User: A loop glycine, a residue with no side chain, lies in the binding site of this target, a ferrous iron transporter FeoA-like domain-containing protein from Actinomycetes.

Target: MNALSLAKAPIGQPLTLVRAEGTPESCRRLSALGIRRGAQVLLMHTTAGGGRVMQVAGSRIALDRSMLGKLFVEPAPCDDDLGGTAA

Starting nanobody: EVQLLESGGGEVQPGGSLRLSCAASGFTVSSYNMSWYRQAPGKQREWVSVIWPDGRTNYAESVKGRFTISRDNAKNTLYLQMSSLRAEDTAVYYCAKIEERGGHWLHYWGQGTLVTVKP

A model of the two together, with the target as the first chain:
Amino acid sequence: MNALSLAKAPIGQPLTLVRAEGTPESCRRLSALGIRRGAQVLLMHTTAGGGRVMQVAGSRIALDRSMLGKLFVEPAPCDDDLGGTAA
Amino acid sequence: EVQLLESGGGEVQPGGSLRLSCAASGFTVSSYNMSWYRQAPGKQREWVSVIWPDGRTNYAESVKGRFTISRDNAKNTLYLQMSSLRAEDTAVYYCAKIEERGGHWLHYWGQGTLVTVKP
Repeated sequence: MNALSLAKAPIGQPLTLVRAEGTPESCRRLSALGIRRGAQVLLMHTTAGGGRVMQVAGSRIALDRSMLGKLFVEPAPCDDDLGGTAA
Repeated sequence: EVQLLESGGGEVQPGGSLRLSCAASGFTVSSYNMSWYRQAPGKQREWVSVIWPDGRTNYAESVKGRFTISRDNAKNTLYLQMSSLRAEDTAVYYCAKIEERGGHWLHYWGQGTLVTVKP
């Protein structure tokens, strides 16, 4: 699977963060917010100027278009855990 | 106890239509992000569509304009109306309740319903 930029990822698809580009300082700041490799993210809606609001680490965080272009995701794994089947 | 029961699959010709249903119990469908996924032979399960509690919807690019997700809150049932079906839509279709727990997405699946679009 090819990693996809958060600026282009579908709103509503469960995703996993696989790569963040930027300075060590900016990556530390993102990590403090829960935005780190392996984080489960869900895009909620678009904001003015091409930004997006995403749910991550139990919170909603708004990122601008420039920052979204530096964050890369893949579809979240579907084989994880509980499976809801009764059968 | 979450349970999801998909139905409505079958064989259709290209260009045909089917409506899939997902009867849910153990939770209220309108309170959660509900999704359809599908899994074609030899491929990974892929996301198809979502409906939010507020009624907003979205779709994978491969199905936009052909598929419509909806729900009936009185029957606690999720639907996927599929139109203009193509051979590449052949797959087992699953409805899913998805929640975040402990930093992971947890998927509750039904057993799936098979849709076959004859070439």

How do they meet?

Model: All structures and effects here are computed rather than measured, with each outcome resting on how a prediction rates the interface. Numbering is sequential along each chain, without an antibody scheme.

That glycine is the target's Gly12, and the binder's Trp47, Val50 and Trp52 gather around it. Binder Asn58 and Arg56 hydrogen-bond to the target's backbone at Ile11 and Met44, while CDR3 covers a patch around target Pro14 and Leu42.

User: What does the first step, Asn58→Leu with Trp105→Tyr, do to the binder?

Model: The pair is predicted to be harmful, so the starting design remains the current lead. Leucine cannot reproduce the CDR2 asparagine's hydrogen bond to target Ile11, and tyrosine brings a hydroxyl to where the CDR3 tryptophan covers target Pro14, Gln40, Val41 and Leu42. Either could matter, but the variant has no reliable pose to inspect.

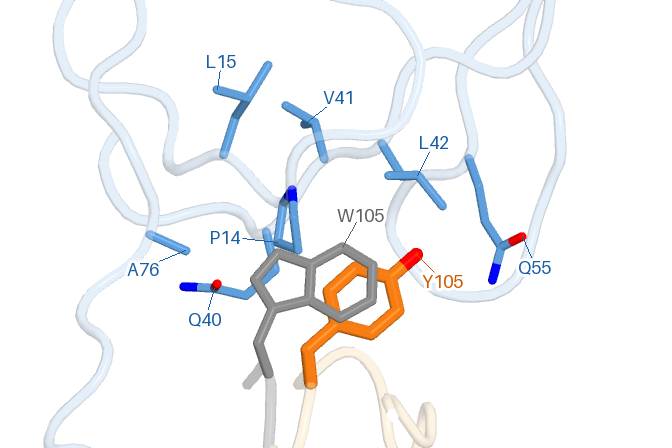
Trp105→Tyr overlaid on the earlier pose near target Pro14 and Leu42, with the old side chain gray, the new orange and target residues blue. Only one of the repeated predictions is pictured each time, with dashes for its possible hydrogen bonds; a bond that most other predictions lack is treated as absent in the text.

User: And Gly103→Asn in CDR3?

Model: It is predicted to be harmless, but is not kept. Glycine only grazes target Gln40, and asparagine adds equally faint contact with target Ala57 and Gly58.

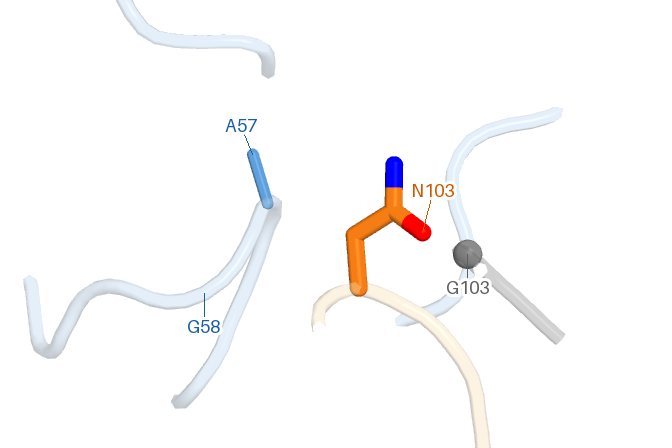
Gly103→Asn beside target Ala57 and Gly58.

User: What about Trp52→Phe in CDR2?

Model: This change is predicted to be very helpful, and the variant becomes the current lead. Both rings rest on target Ile11 and Gly12, and binder Arg45 loses its contact with target Cys78, so contacts alone don't explain the gain. Perhaps the smaller ring fits more comfortably against the loop.

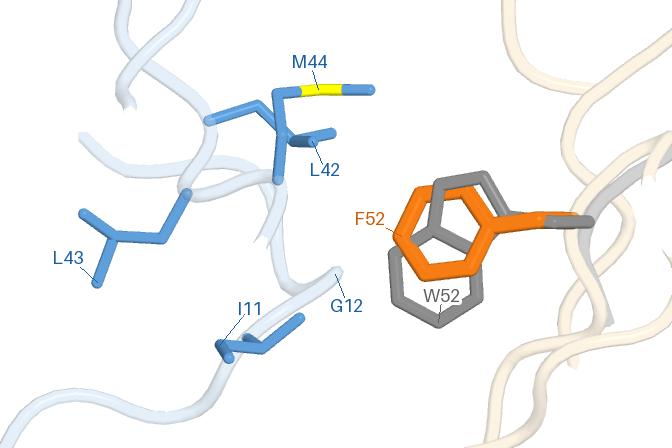
Trp52→Phe with target Ile11, Gly12, Leu42 and Met44.

User: Does His104→Ser matter?

Model: It is predicted to be neutral, and histidine stays. Either CDR3 residue merely brushes target Gln40. New contacts from binder Trp105 to target Gln55 and binder His107 to target Asp81 bring no evident benefit.

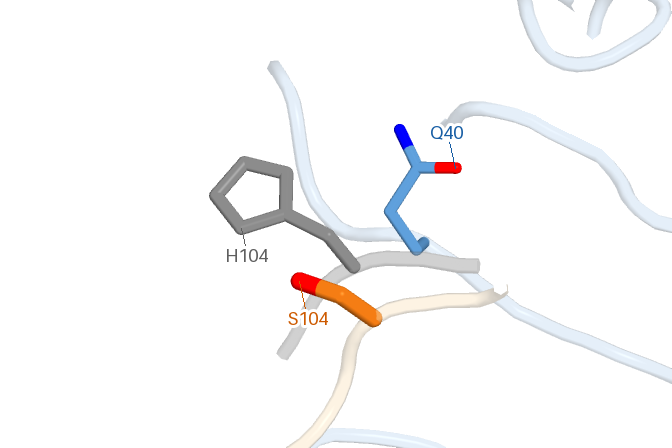
His104→Ser next to target Gln40.

User: How does Trp105→Ile fare?

Model: The swap is predicted to be harmless, leaving the current lead in place. Isoleucine covers the same target patch and adds a backbone hydrogen bond to target Gln40, though binder Ile98 loses target Pro14. An aromatic ring seems dispensable here.

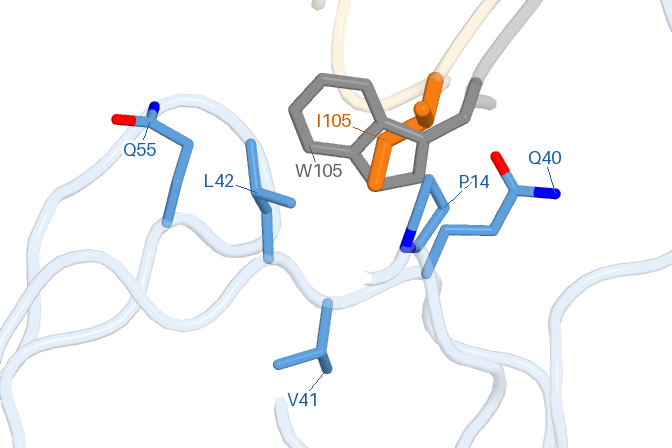
Trp105→Ile against target Pro14, Gln40, Val41 and Leu42.

User: What about His107→Leu with Tyr108→Trp, at the end of CDR3?

Model: Together they are predicted to be harmful, and both are dropped. Histidine lightly touches target Pro14, Pro77, Asp81 and Leu82, whereas leucine finds no lasting partner. Tryptophan lies on target Gly84 and Thr85, where tyrosine only skims Leu82 and Gly83. The cost could come from either change.

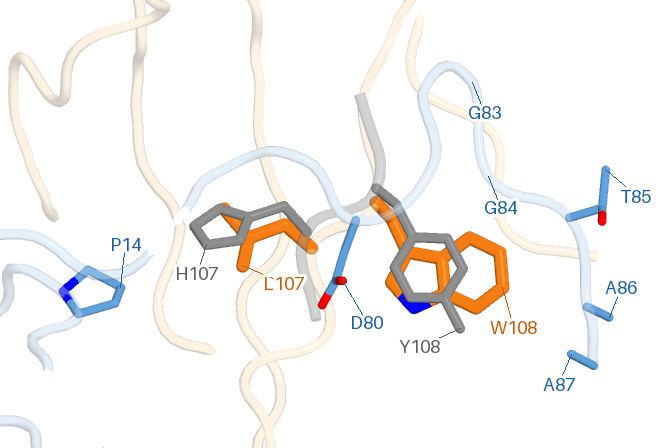
His107→Leu and Tyr108→Trp near target Pro14, Gly84 and Thr85.

User: And Asn58→Thr?

Model: Threonine is predicted to be harmless, though it is not adopted. It preserves the hydrogen bond to the backbone of target Ile11 and also leans against that residue, suggesting that another small polar side chain can do asparagine's job.

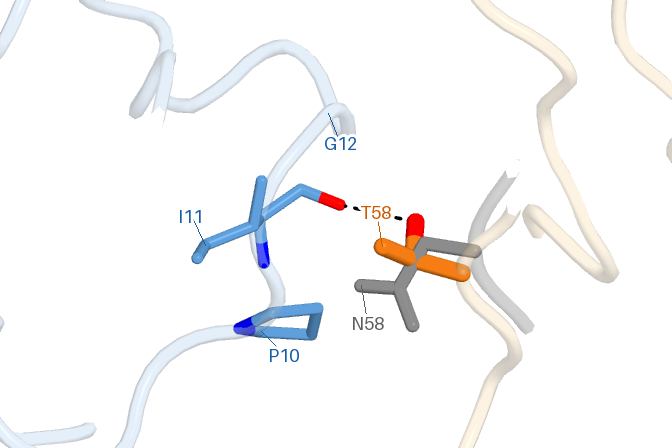
Asn58→Thr beside target Pro10, Ile11 and Gly12.

User: What happens with Trp105→Leu plus Tyr108→Leu?

Model: This step is predicted to be neutral, so the current lead holds. Leu105 retains target Pro14, Gln40 and Leu42, loses Val41 and gains a backbone hydrogen bond to Gln40. Leu108 settles against target Gly83. Smaller nonpolar side chains appear adequate in this combination.

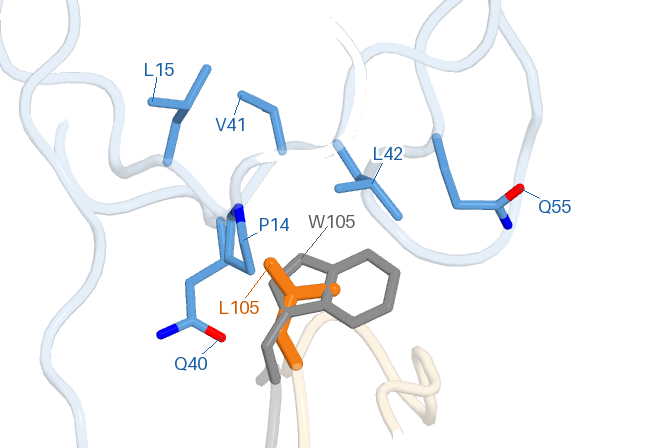
Trp105→Leu facing target Pro14, Gln40 and Leu42.

User: And Trp105→Phe?

Model: Phenylalanine is predicted to be helpful and joins Phe52 in the current lead. It keeps tryptophan's partners, reaches target Gln55 and forms a backbone hydrogen bond to target Gln40. Binder Glu100 and His104 also gain contact with target Gln55 and Gln40, respectively, while binder Ile98 loses target Pro14. Isoleucine and leucine make that hydrogen bond without a gain, so the compact ring's fit is the likelier reason.

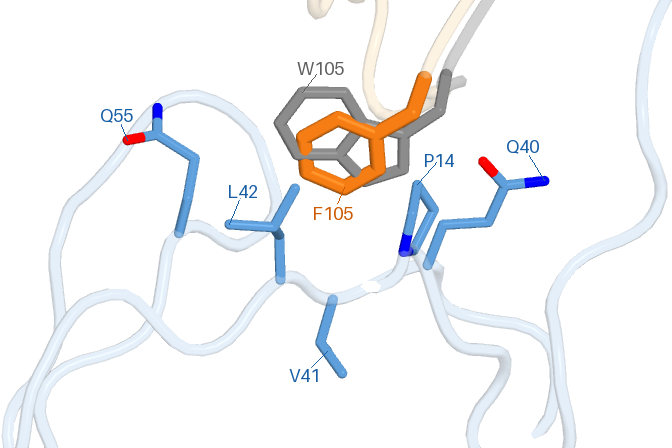
Trp105→Phe among target Pro14, Gln40, Leu42 and Gln55.

User: What does Phe52→Tyr do?

Model: It is predicted to be very harmful, and phenylalanine stays. In the current lead, that ring touches target Ile11, Gly12, Leu42 and Met44. Tyrosine still meets Ile11 and Met44 and hydrogen-bonds to the target backbone at Gly12 and Leu43, but loses Leu42. Burying its hydroxyl may cost more, in room and lost water contacts, than those bonds repay.

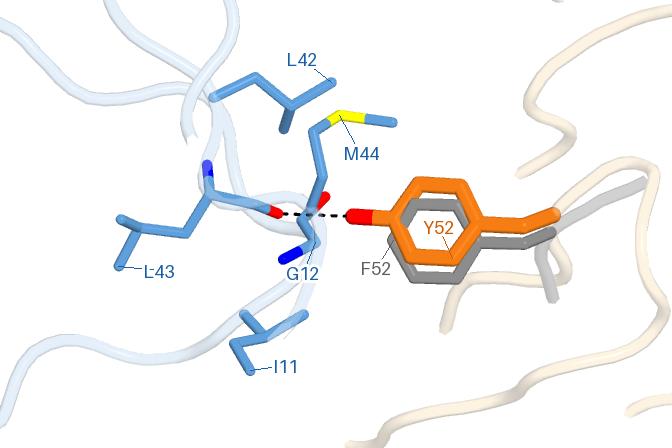
Phe52→Tyr with target Gly12, Leu42, Leu43 and Met44.

User: How about Val50→Gln with Asn58→Ile?

Model: These CDR2 changes are predicted to be very harmful together, and neither is kept. No trustworthy pose emerges. Glutamine may be too long and polar for valine's place against target Gly12, and isoleucine's side chain cannot hydrogen-bond to target Ile11, but their effects cannot be separated.

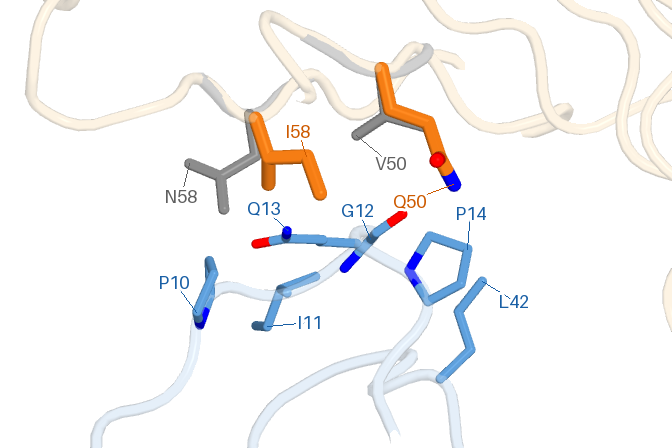
Val50→Gln and Asn58→Ile overlaid on the earlier pose near target Ile11 and Gly12.

User: What about Asn33→Leu in CDR1 with His104→Arg?

Model: The combination is predicted to be helpful, and both enter the current lead. Leucine rests on target Leu42, which asparagine hardly reaches. Arginine lies against target Gln40 without the hydrogen bond histidine has by this stage, and binder Ile98 regains target Pro14. The hydrophobic pairing of two leucines is a plausible cause, though this step isolates neither change.

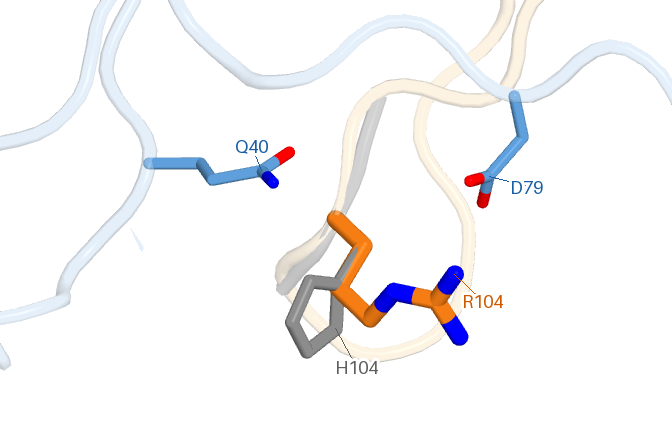
His104→Arg near target Gln40 and Asp79.

User: Does Glu99→Tyr in CDR3 have an effect?

Model: It is predicted to be harmless and is not carried forward. Neither side chain steadily engages the target, and binder His107 loses target Pro14 at no apparent cost.

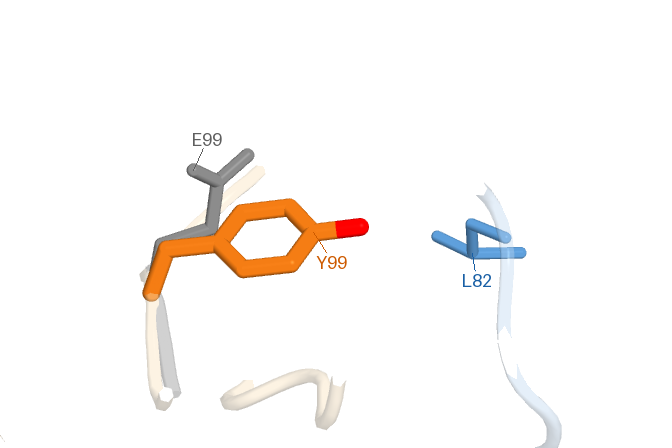
Glu99→Tyr with target Leu82.

User: And Arg104→Thr?

Model: The prediction is neutral, so arginine remains. Threonine has much less contact with target Gln40, which suggests that arginine's length and charge contribute little.

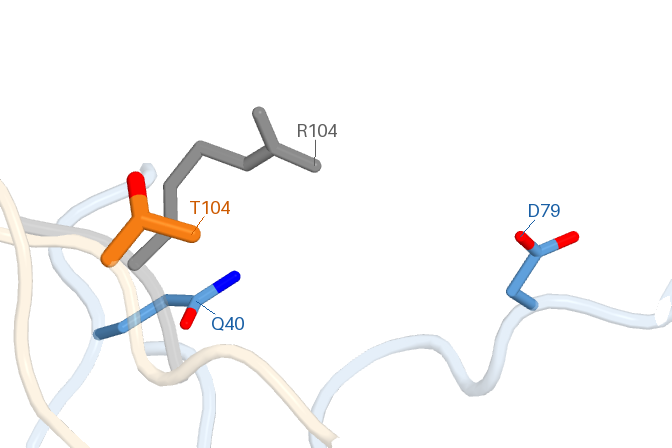
Arg104→Thr near target Gln40 and Asp79.

User: What comes of Phe52→Trp with Arg104→Ser?

Model: This pair is predicted to be very harmful and is discarded. Tryptophan keeps target Gly12, Leu42 and Met44 but loses Ile11, while serine only grazes target Gln40. The larger ring is the likely cause, since tryptophan also fares far worse than phenylalanine in the earlier single change, whereas Ser104 alone is tolerated in an earlier design.

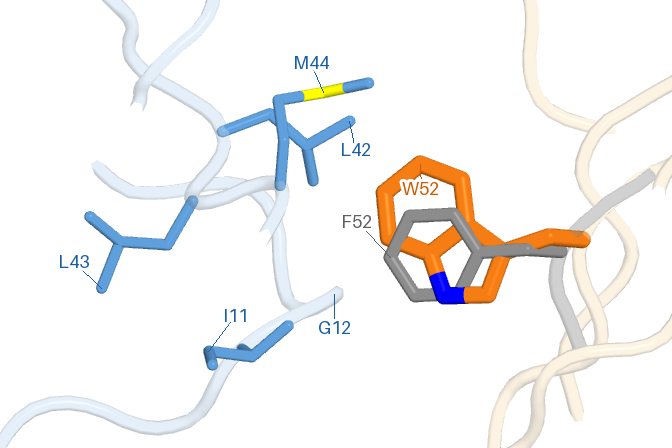
Phe52→Trp beside target Ile11, Gly12, Leu42 and Met44.

User: How does Asn58→Tyr do?

Model: Tyrosine is predicted to be harmless, without displacing the current lead. It gives up the hydrogen bond to target Ile11 and lies against that residue instead, so the added surface contact may compensate.

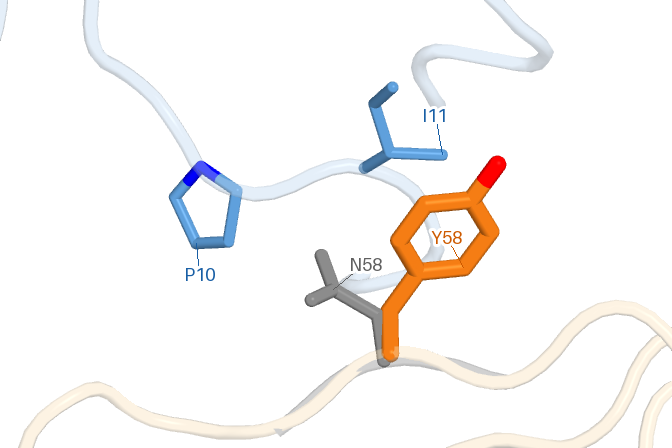
Asn58→Tyr next to target Pro10 and Ile11.

User: And Val50→Tyr with Arg56→Gly?

Model: The step is predicted to be very harmful, so both are rejected. Where valine touches only target Gly12, tyrosine also spans Ile11 and Met44 and hydrogen-bonds to Gly12's backbone. Glycine forfeits arginine's hydrogen bond to target Met44. The binder shifts, gaining some contacts but pulling its Leu33, Tyr37 and Trp47 off target Leu42, Cys78 and Pro10, respectively. Extra bulk, the missing bond or both could be responsible.

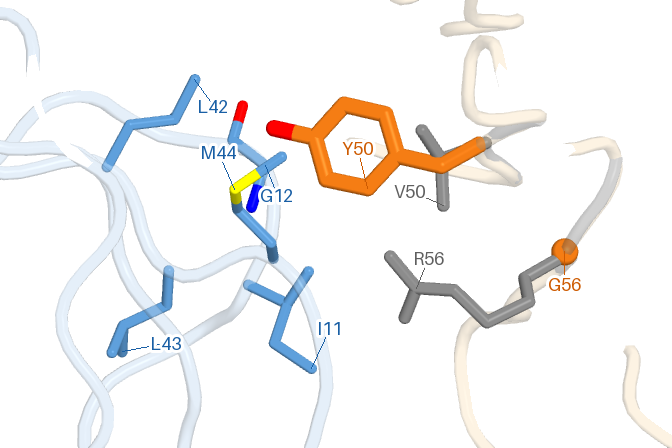
Val50→Tyr and Arg56→Gly near target Gly12 and Met44, with the old binder overlaid on the new pose.

User: What about Arg104→Asn?

Model: It is predicted to be harmless, and the current lead is unchanged. Asparagine meets target Gln40 as arginine does, again suggesting that a positive charge is unnecessary.

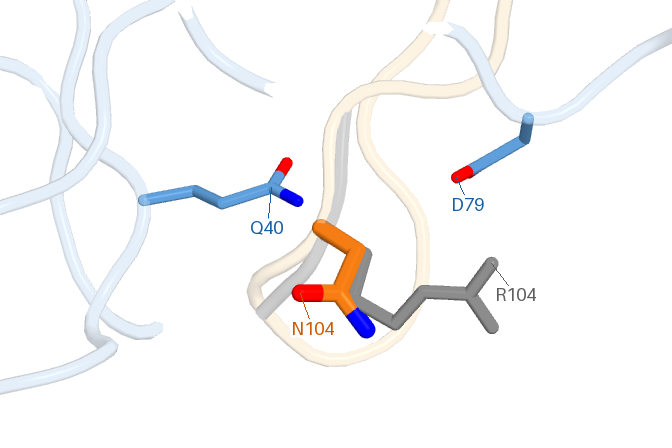
Arg104→Asn beside target Gln40 and Asp79.

User: Which design comes out best overall?

Model: The one carrying Asn33→Leu, Trp52→Phe, His104→Arg and Trp105→Phe. It is predicted to be far better than the start, with a confidently modelled interface.

Its sequence: EVQLLESGGGEVQPGGSLRLSCAASGFTVSSYLMSWYRQAPGKQREWVSVIFPDGRTNYAESVKGRFTISRDNAKNTLYLQMSSLRAEDTAVYYCAKIEERGGRFLHYWGQGTLVTVKP

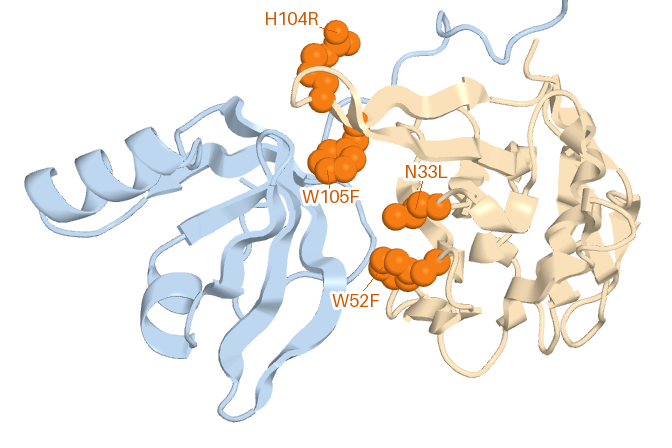
The final complex, with the target pale blue, the binder pale orange and side chains that differ from the start as orange spheres.

User: So what does this target want from a binder?

Model: The predictions favor compact nonpolar side chains around target Gly12, Pro14 and Leu42. Binder position 52 shows the strongest preference, for phenylalanine over tryptophan or tyrosine. Position 105 also does best with phenylalanine, though it tolerates other hydrophobic residues. Leucine at 33 probably helps, since its companion position, 104, accepts several polar residues about equally.

Around this core, the favored design keeps framework Trp47 on the target's glycine loop, Tyr37 and Trp109 on target Cys78, and hydrogen bonds from its Arg56, Asn58 and Glu100. Binder position 58 also accepts threonine or tyrosine, while the changes at 99 and 103 offer nothing.

Above all, the predictions argue against extra bulk or a hydroxyl at binder position 52. Less certainly, because the changes come in pairs, they disfavor enlarging its Val50, removing Arg56, placing leucine or isoleucine at 58, and combining Leu107 with Trp108.